# Changing a minibinder against a Burkholderia helix-turn-helix protein

A methionine sits on a helix of the target, among proline, leucine, alanine, isoleucine and valine side chains, with acidic residues on another helix nearby. This site belongs to a helix-turn-helix domain-containing protein from Burkholderia multivorans, and the binder is a 92-residue miniprotein with three helices. Nothing here is measured: every structure and outcome is a computed prediction.

Target sequence: MTDPNHDIVPTLRMFDGVMTGLAADEIERLRKRVAELEADAEAEARLTDEPSLTNPLTPYGMLVRALRIVSGTTLMDMAKALLTTPAKLSAMEFGRAPVTPEFAFDVAAYFDALGVPCTESALRAAARAQGGEKS

Starting binder: MSRRLRRLRRIFRRRIRRIRRRVRSRRKKGGMSDAQIDELFDAIEELIDQIFKVLAKRASDDQIEEVYKTMLQFLDKLAKVLEDEEDEEDEA

Predicted structure:
Amino acid sequence: MTDPNHDIVPTLRMFDGVMTGLAADEIERLRKRVAELEADAEAEARLTDEPSLTNPLTPYGMLVRALRIVSGTTLMDMAKALLTTPAKLSAMEFGRAPVTPEFAFDVAAYFDALGVPCTESALRAAARAQGGEKS
Amino acid sequence: MSRRLRRLRRIFRRRIRRIRRRVRSRRKKGGMSDAQIDELFDAIEELIDQIFKVLAKRASDDQIEEVYKTMLQFLDKLAKVLEDEEDEEDEA
Repeated sequence: MTDPNHDIVPTLRMFDGVMTGLAADEIERLRKRVAELEADAEAEARLTDEPSLTNPLTPYGMLVRALRIVSGTTLMDMAKALLTTPAKLSAMEFGRAPVTPEFAFDVAAYFDALGVPCTESALRAAARAQGGEKS
Repeated sequence: MSRRLRRLRRIFRRRIRRIRRRVRSRRKKGGMSDAQIDELFDAIEELIDQIFKVLAKRASDDQIEEVYKTMLQFLDKLAKVLEDEEDEEDEA
């Protein structure tokens, strides 16, 4: 009564054929890939197990908040730098006010000055997709 | 530290590919074209690469996890917006 699920890789290595060795190498590669995918899936599950579906932020708002965390800045400091108020910034982040392309440029410049460059395209795209379709 | 960032980066890139594919297949007629969708997700990938560079320099484990959680939520909500009735998704 031999276990048919026994690992075949050591057996394949014992055969001295080029095709057998290539198959063993491929099986090992696939097993490593599967283990990586399983570890990634488990890590992703931990990252998404919090209740987030009721989050009132728009995609633009979520993006800006991530950028503030990365930059080490605050809503108040951002408002001061952009010569506006926290309430106006919050309204844009919750979708109560539109985000113009001109303002998205100013936001990108702000984050660039804090060491996070190349954000304008993503900020404009998020605002557009969210429904800030004023052109 | 580097290993955690590489794992999170891999997770995020895989999620982007899955969401881009889903959005392209499910978007409403008259919504964004395939080219516009690709431009959007290319911009998001570029932004994520910039965020990764910053996180690699300033690696607080809590900050890293919080940023990636937020960005995953962003991707999920963006996908829902793009998959719904885009002609009628704007504020009425």

In the starting model, binder helix 3 covers that methionine, target M62. Helix 1 offers arginines to target D40 and E44, and helix 2 runs along the target from P117 to A125. Each mutant is made from the current lead, the best design so far, and all changes are in the binder.

## R15->K, E66->W and Q73->I

Do R15->K, E66->W and Q73->I improve the fit to the target? No, predicted binding worsens. Originally, R15 forms a salt bridge with target E44, E66 touches target I69, and Q73 lies against target S52 and M62. The mutant cannot be placed reliably, and the effects of its changes cannot be separated.

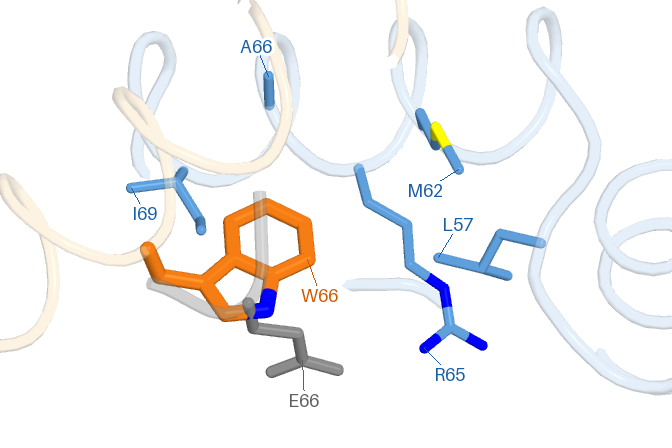
E66->W near target M62, R65 and I69, with the old side chain gray, the new one orange and target residues blue. These views use one predicted model apiece and draw its polar contacts as dashes; the text follows the consensus of the predictions, so the two can differ.

## R14->K, A43->V and E91->K

Is it fair to say that R14->K, A43->V and E91->K together outperform the current lead? No, the mutant is predicted to underperform, and its position is uncertain. R14 pairs with target D40 and A43 meets target S121, while E91, in the binder's tail, has no lasting contact. A weaker salt bridge or crowding by the branched valine could be responsible.

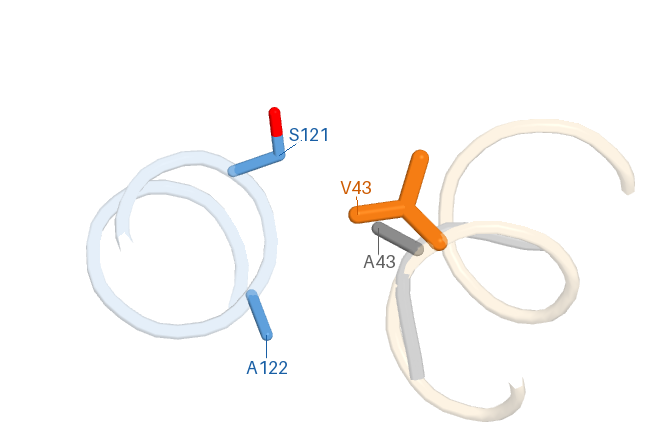
A43->V beside target S121 and A122, overlaid on the earlier design's pose.

## K69->E

How does binding shift, if at all, with K69->E? It shifts downward in the prediction. The helix 3 lysine rests against target L47, whereas the glutamate mutant finds no dependable placement. Reversing the charge near target E50 may introduce repulsion.

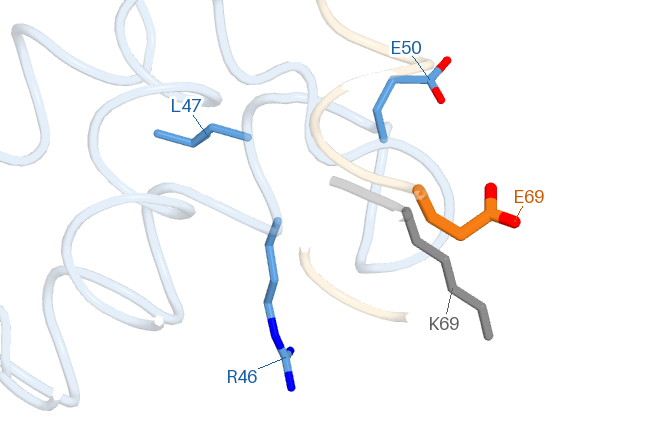
K69->E beside target R46, L47 and E50.

## R18->K, L47->A and T70->Y

If we make R18->K, L47->A and T70->Y, do we lose affinity? No, predicted affinity rises greatly, and this mutant becomes the current lead.

On helix 3, T70 touches only target M62 and A66. Tyrosine keeps both and extends to target L57, R65 and I69, its broad ring plausibly suiting this largely nonpolar patch. On helix 2, alanine at 47 retains target T119 but gives up target L63 and A122. Neither side chain at 18 engages the target steadily. Elsewhere, binder R15, L55 and Q63 settle against target E44, V70 and I69, respectively. This mutant alone cannot apportion the credit.

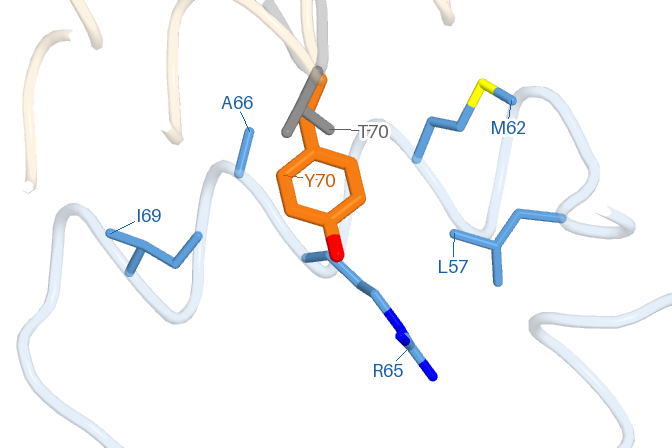
T70->Y among target L57, M62, R65, A66 and I69.

## K77->T

Does K77->T make the interface more complementary? No, modelled binding worsens. Both side chains touch target P59 and M62 from helix 3, but only lysine hydrogen-bonds to the backbone of target N55 and L57. Threonine is probably too short to reach that loop. Also lost are the current lead's salt bridge from K69 to target E50 and its hydrogen bond from Q73 to target N55.

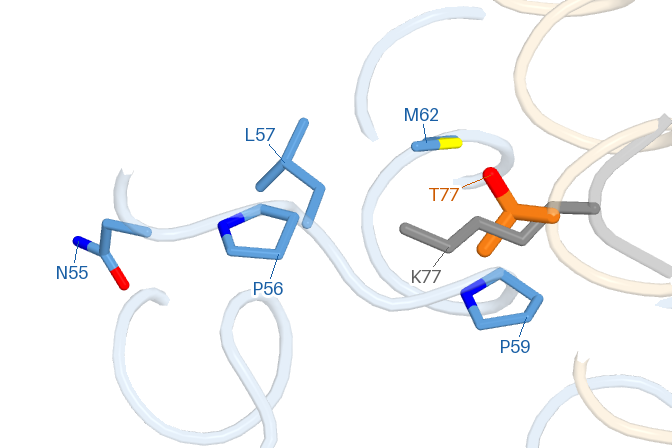
K77->T beside target N55, L57, P59 and M62.

## R14->M, Q63->N and F74->V

Can we say that the mutant with R14->M, Q63->N and F74->V beats the current lead? No, it is predicted to fall far behind, with no well-defined arrangement on the target. Methionine cannot replace the R14 salt bridge to target D40, and asparagine shortens the side chain touching target I69. Valine offers less surface than the F74 ring, which covers target P59, M62 and L63. Any of these could contribute.

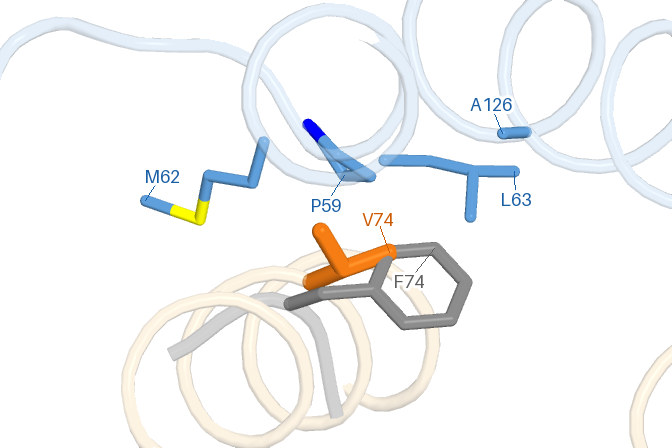
F74->V near target P59, M62 and L63, overlaid on the earlier design's pose.

## Y70->K

Which way does binding move with Y70->K? It is predicted to drop steeply, and the binder's placement becomes uncertain. A flexible, charged chain is probably a poor substitute for a ring lying over target L57, M62 and I69, and it may also repel target R65.

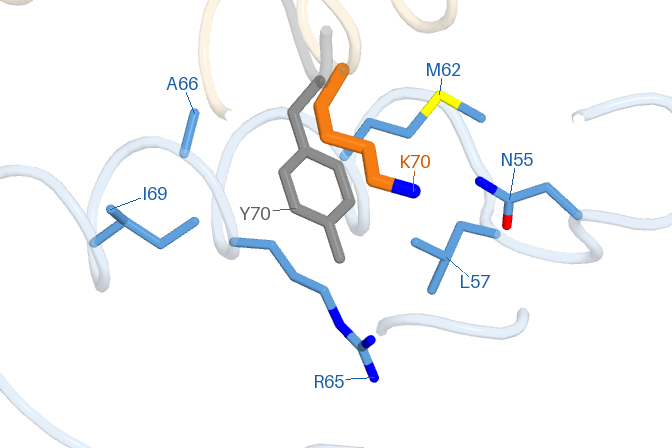
Y70->K near target L57, M62, R65 and I69, overlaid on the earlier design's pose.

## Q73->F

Does making Q73->F cost affinity? Yes, computed affinity falls sharply. The helix 3 glutamine touches target S52 and M62 and hydrogen-bonds to target N55, while phenylalanine keeps only the methionine contact. This edge of the patch appears to need a polar partner more than extra hydrophobic bulk.

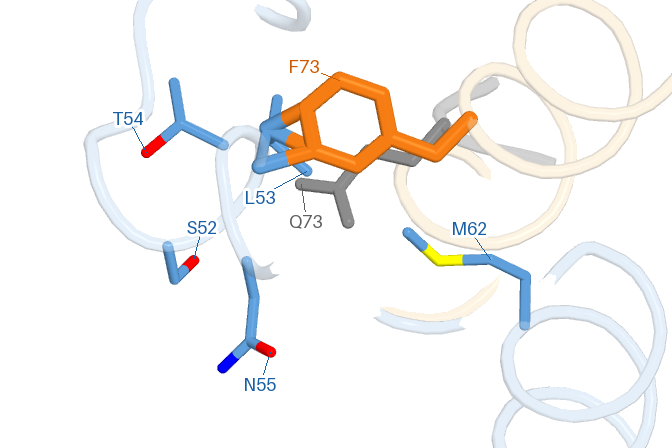
Q73->F beside target S52, N55 and M62.

## R15->E

Does R15->E improve the match with the target? No, predicted binding is far worse, and no reliable complex emerges. R15 on helix 1 lies against target E44 and forms a salt bridge with it. Glutamate would put like charges face to face, probably turning attraction into repulsion.

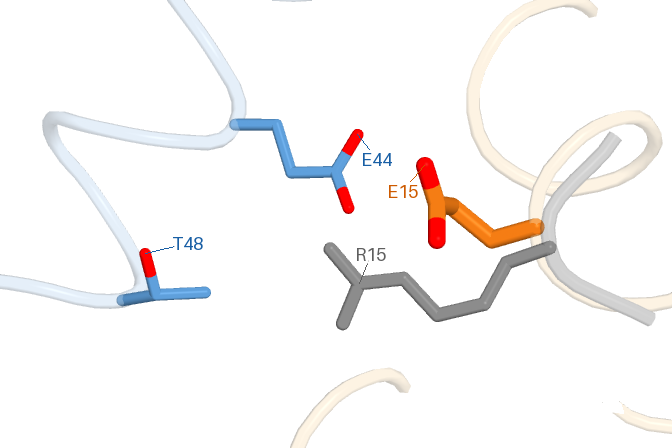
R15->E near target E44 and T48, overlaid on the earlier design's pose.

## Y70->T

Is it true that Y70->T outperforms the current lead? No, it underperforms in the prediction. Threonine retains target M62 and A66 but loses target L57, R65 and I69. Because binder K18 and A47 remain, this reversal isolates the tyrosine and shows that it contributes in its own right.

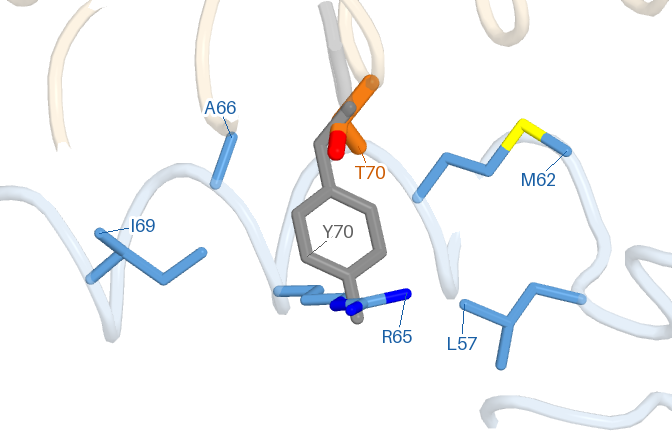
Y70->T among target L57, M62, R65, A66 and I69.

## R14->M, L40->Y and Y70->I

What happens to binding with R14->M, L40->Y and Y70->I? It is expected to weaken greatly, and the model cannot settle on a placement. The mutant removes a charge facing target D40, enlarges the helix 2 side chain touching target A125, and takes the ring away from target M62. The lost tyrosine is a reasonable suspect, though the other changes may matter too.

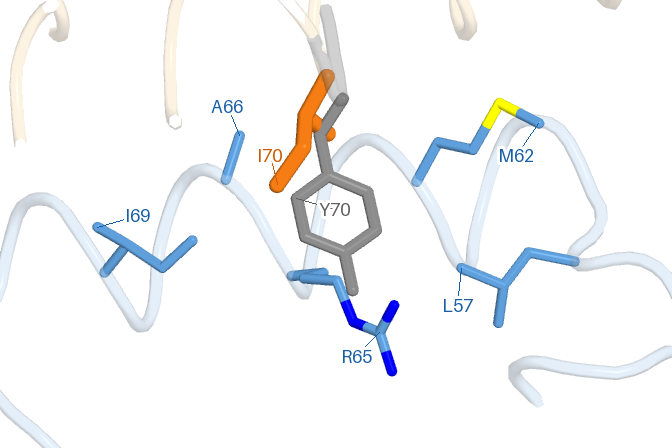
Y70->I among target L57, M62, R65, A66 and I69.

## A47->S, V67->L and F74->W

If we introduce A47->S, V67->L and F74->W, is affinity lost? Yes, the predicted loss is large, and the new contacts are uncertain. In the current lead, A47 meets target T119, V67 meets target I69 and V70, and F74 covers target P59, M62 and L63. The larger helix 3 side chains may overfill this surface, but serine's added polarity cannot be ruled out.

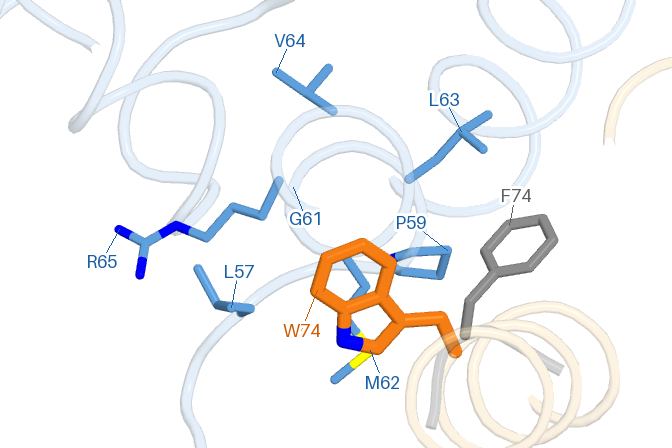
F74->W near target P59, M62 and L63, overlaid on the earlier design's pose.

## R7->S, A43->L and V54->Q

Do R7->S, A43->L and V54->Q improve complementarity? No, computed binding is much worse, with no trustworthy binding geometry. Serine cannot keep the R7 salt bridge to target D40, leucine adds bulk beside target S121, and glutamine brings a polar group where valine touches target V70. Each is a plausible cost.

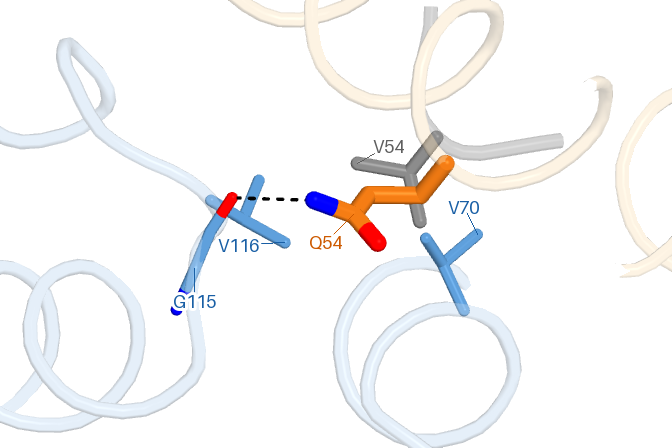
V54->Q beside target V70, G115 and V116.

## A43->T, K69->M and Y70->A

Would it be accurate to say that A43->T, K69->M and Y70->A surpass the current lead? No, the mutant is predicted to do far worse, and where it sits is unclear. Threonine adds a branch beside target S121, methionine removes the charge paired with target E50, and alanine strips the ring from the patch around target M62. These effects may add up.

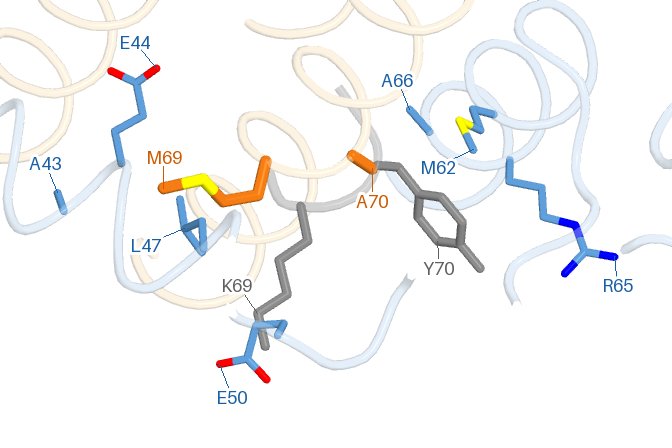
Y70->A and K69->M near target E50, M62, R65 and A66, overlaid on the earlier design's pose.

## R10->K, A43->V and F74->D

How does binding respond to R10->K, A43->V and F74->D? It shifts far downward in the prediction, leaving no convincing complex. Lysine preserves the charge that R10 offers target D40, while valine enlarges the side chain next to target S121. Aspartate would face nonpolar target P59, M62 and L63, where burying a charge is likely costly, although that change is not tested alone.

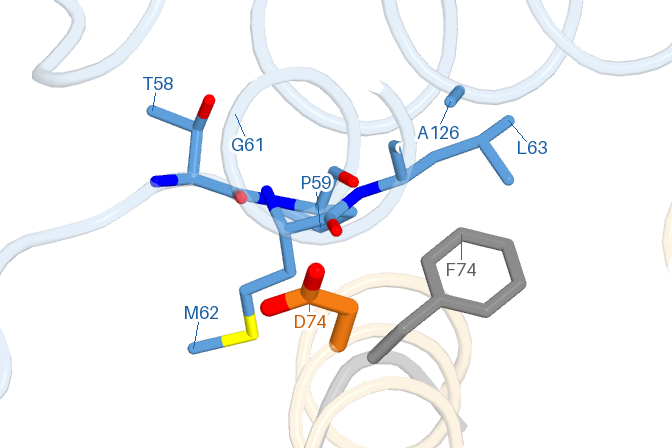
F74->D near target P59, M62 and L63, overlaid on the earlier design's pose.

## E66->R

Do we give up affinity with E66->R? No, predicted affinity climbs greatly, and this mutant becomes the current lead. Glutamate and arginine both touch target I69 from helix 3, so the contacts do not explain the gain. One possibility is that a more positive binder better suits a target rich in acidic residues.

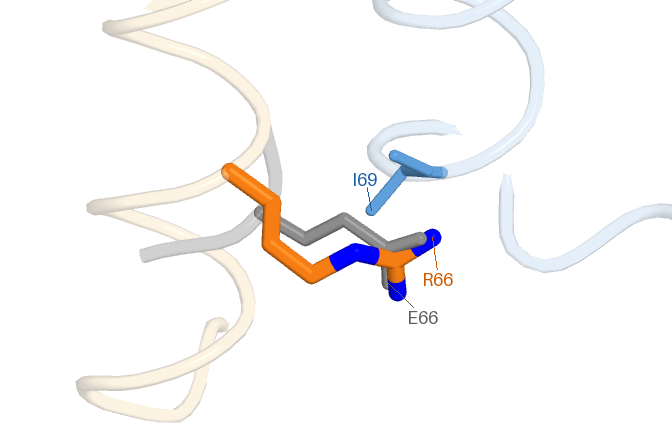
E66->R beside target I69.

## K18->R, Q50->S and V67->A

Do K18->R, Q50->S and V67->A improve the fit at the interface? Yes, predicted binding improves, and all three are carried forward. On helix 2, serine keeps the glutamine's contact with target P117 and adds a hydrogen bond to its backbone. Where V67 rests on target I69 and V70, alanine only grazes them and target A66. Position 18 still has no stable partner.

Elsewhere, binder V54 gains contact with target V116, and binder R58 and Q63 hydrogen-bond to the backbone of target L114 and I69, respectively. The smaller side chains may let the binder sit closer, but no single change can be credited.

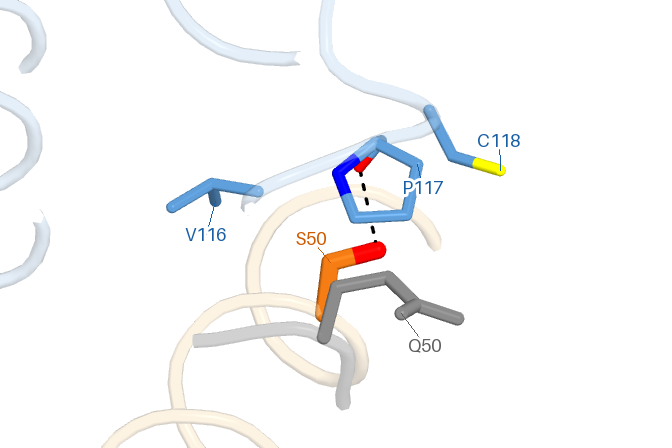
Q50->S beside target V116, P117 and C118.

## What this target wants from a binder

That last mutant is the best design overall, with predicted binding far better than at the start. It carries L47->A, Q50->S, E66->R, V67->A and T70->Y, while position 18 is back to arginine.

Final binder: MSRRLRRLRRIFRRRIRRIRRRVRSRRKKGGMSDAQIDELFDAIEEAIDSIFKVLAKRASDDQIERAYKYMLQFLDKLAKVLEDEEDEEDEA

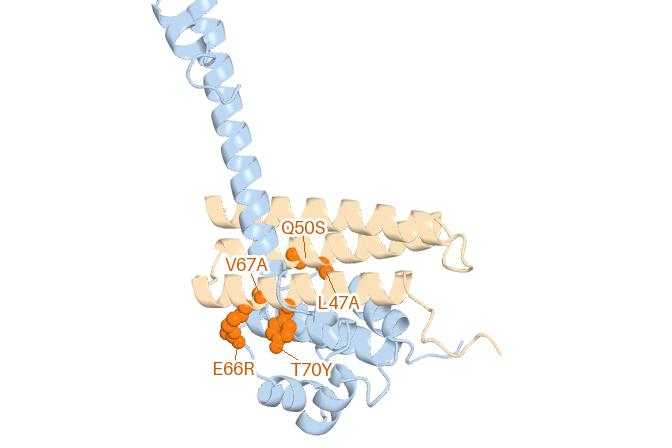
The final complex, with the target pale blue, the binder pale orange and side chains that differ from the start as orange spheres.

The predictions favor aromatic cover around target M62, supplied by binder Y70 and F74 on helix 3. Tyrosine beats both threonine and lysine in direct comparisons, whereas the case for F74 rests on its contacts and on mutants with several changes. Beside these rings, the models favor long polar side chains, Q73 and K77, that hydrogen-bond to the target loop around N55.

They also favor positive charge: helix 1 arginines facing target D40 and E44, arginine at binder position 66, and lysine over glutamate at 69. On helix 2, the best design sets small A43, A47 and S50 along target P117 to S121, and nonpolar I51, V54 and L55 against target V70, though none of these is tested alone.

The clearest things to avoid, according to the predictions, are glutamate at binder positions 15, 66 and 69, loss of the ring at 70, phenylalanine at 73 and a short side chain at 77. Every mutant that enlarges A43 or replaces F74 also fares worse, so both deserve caution.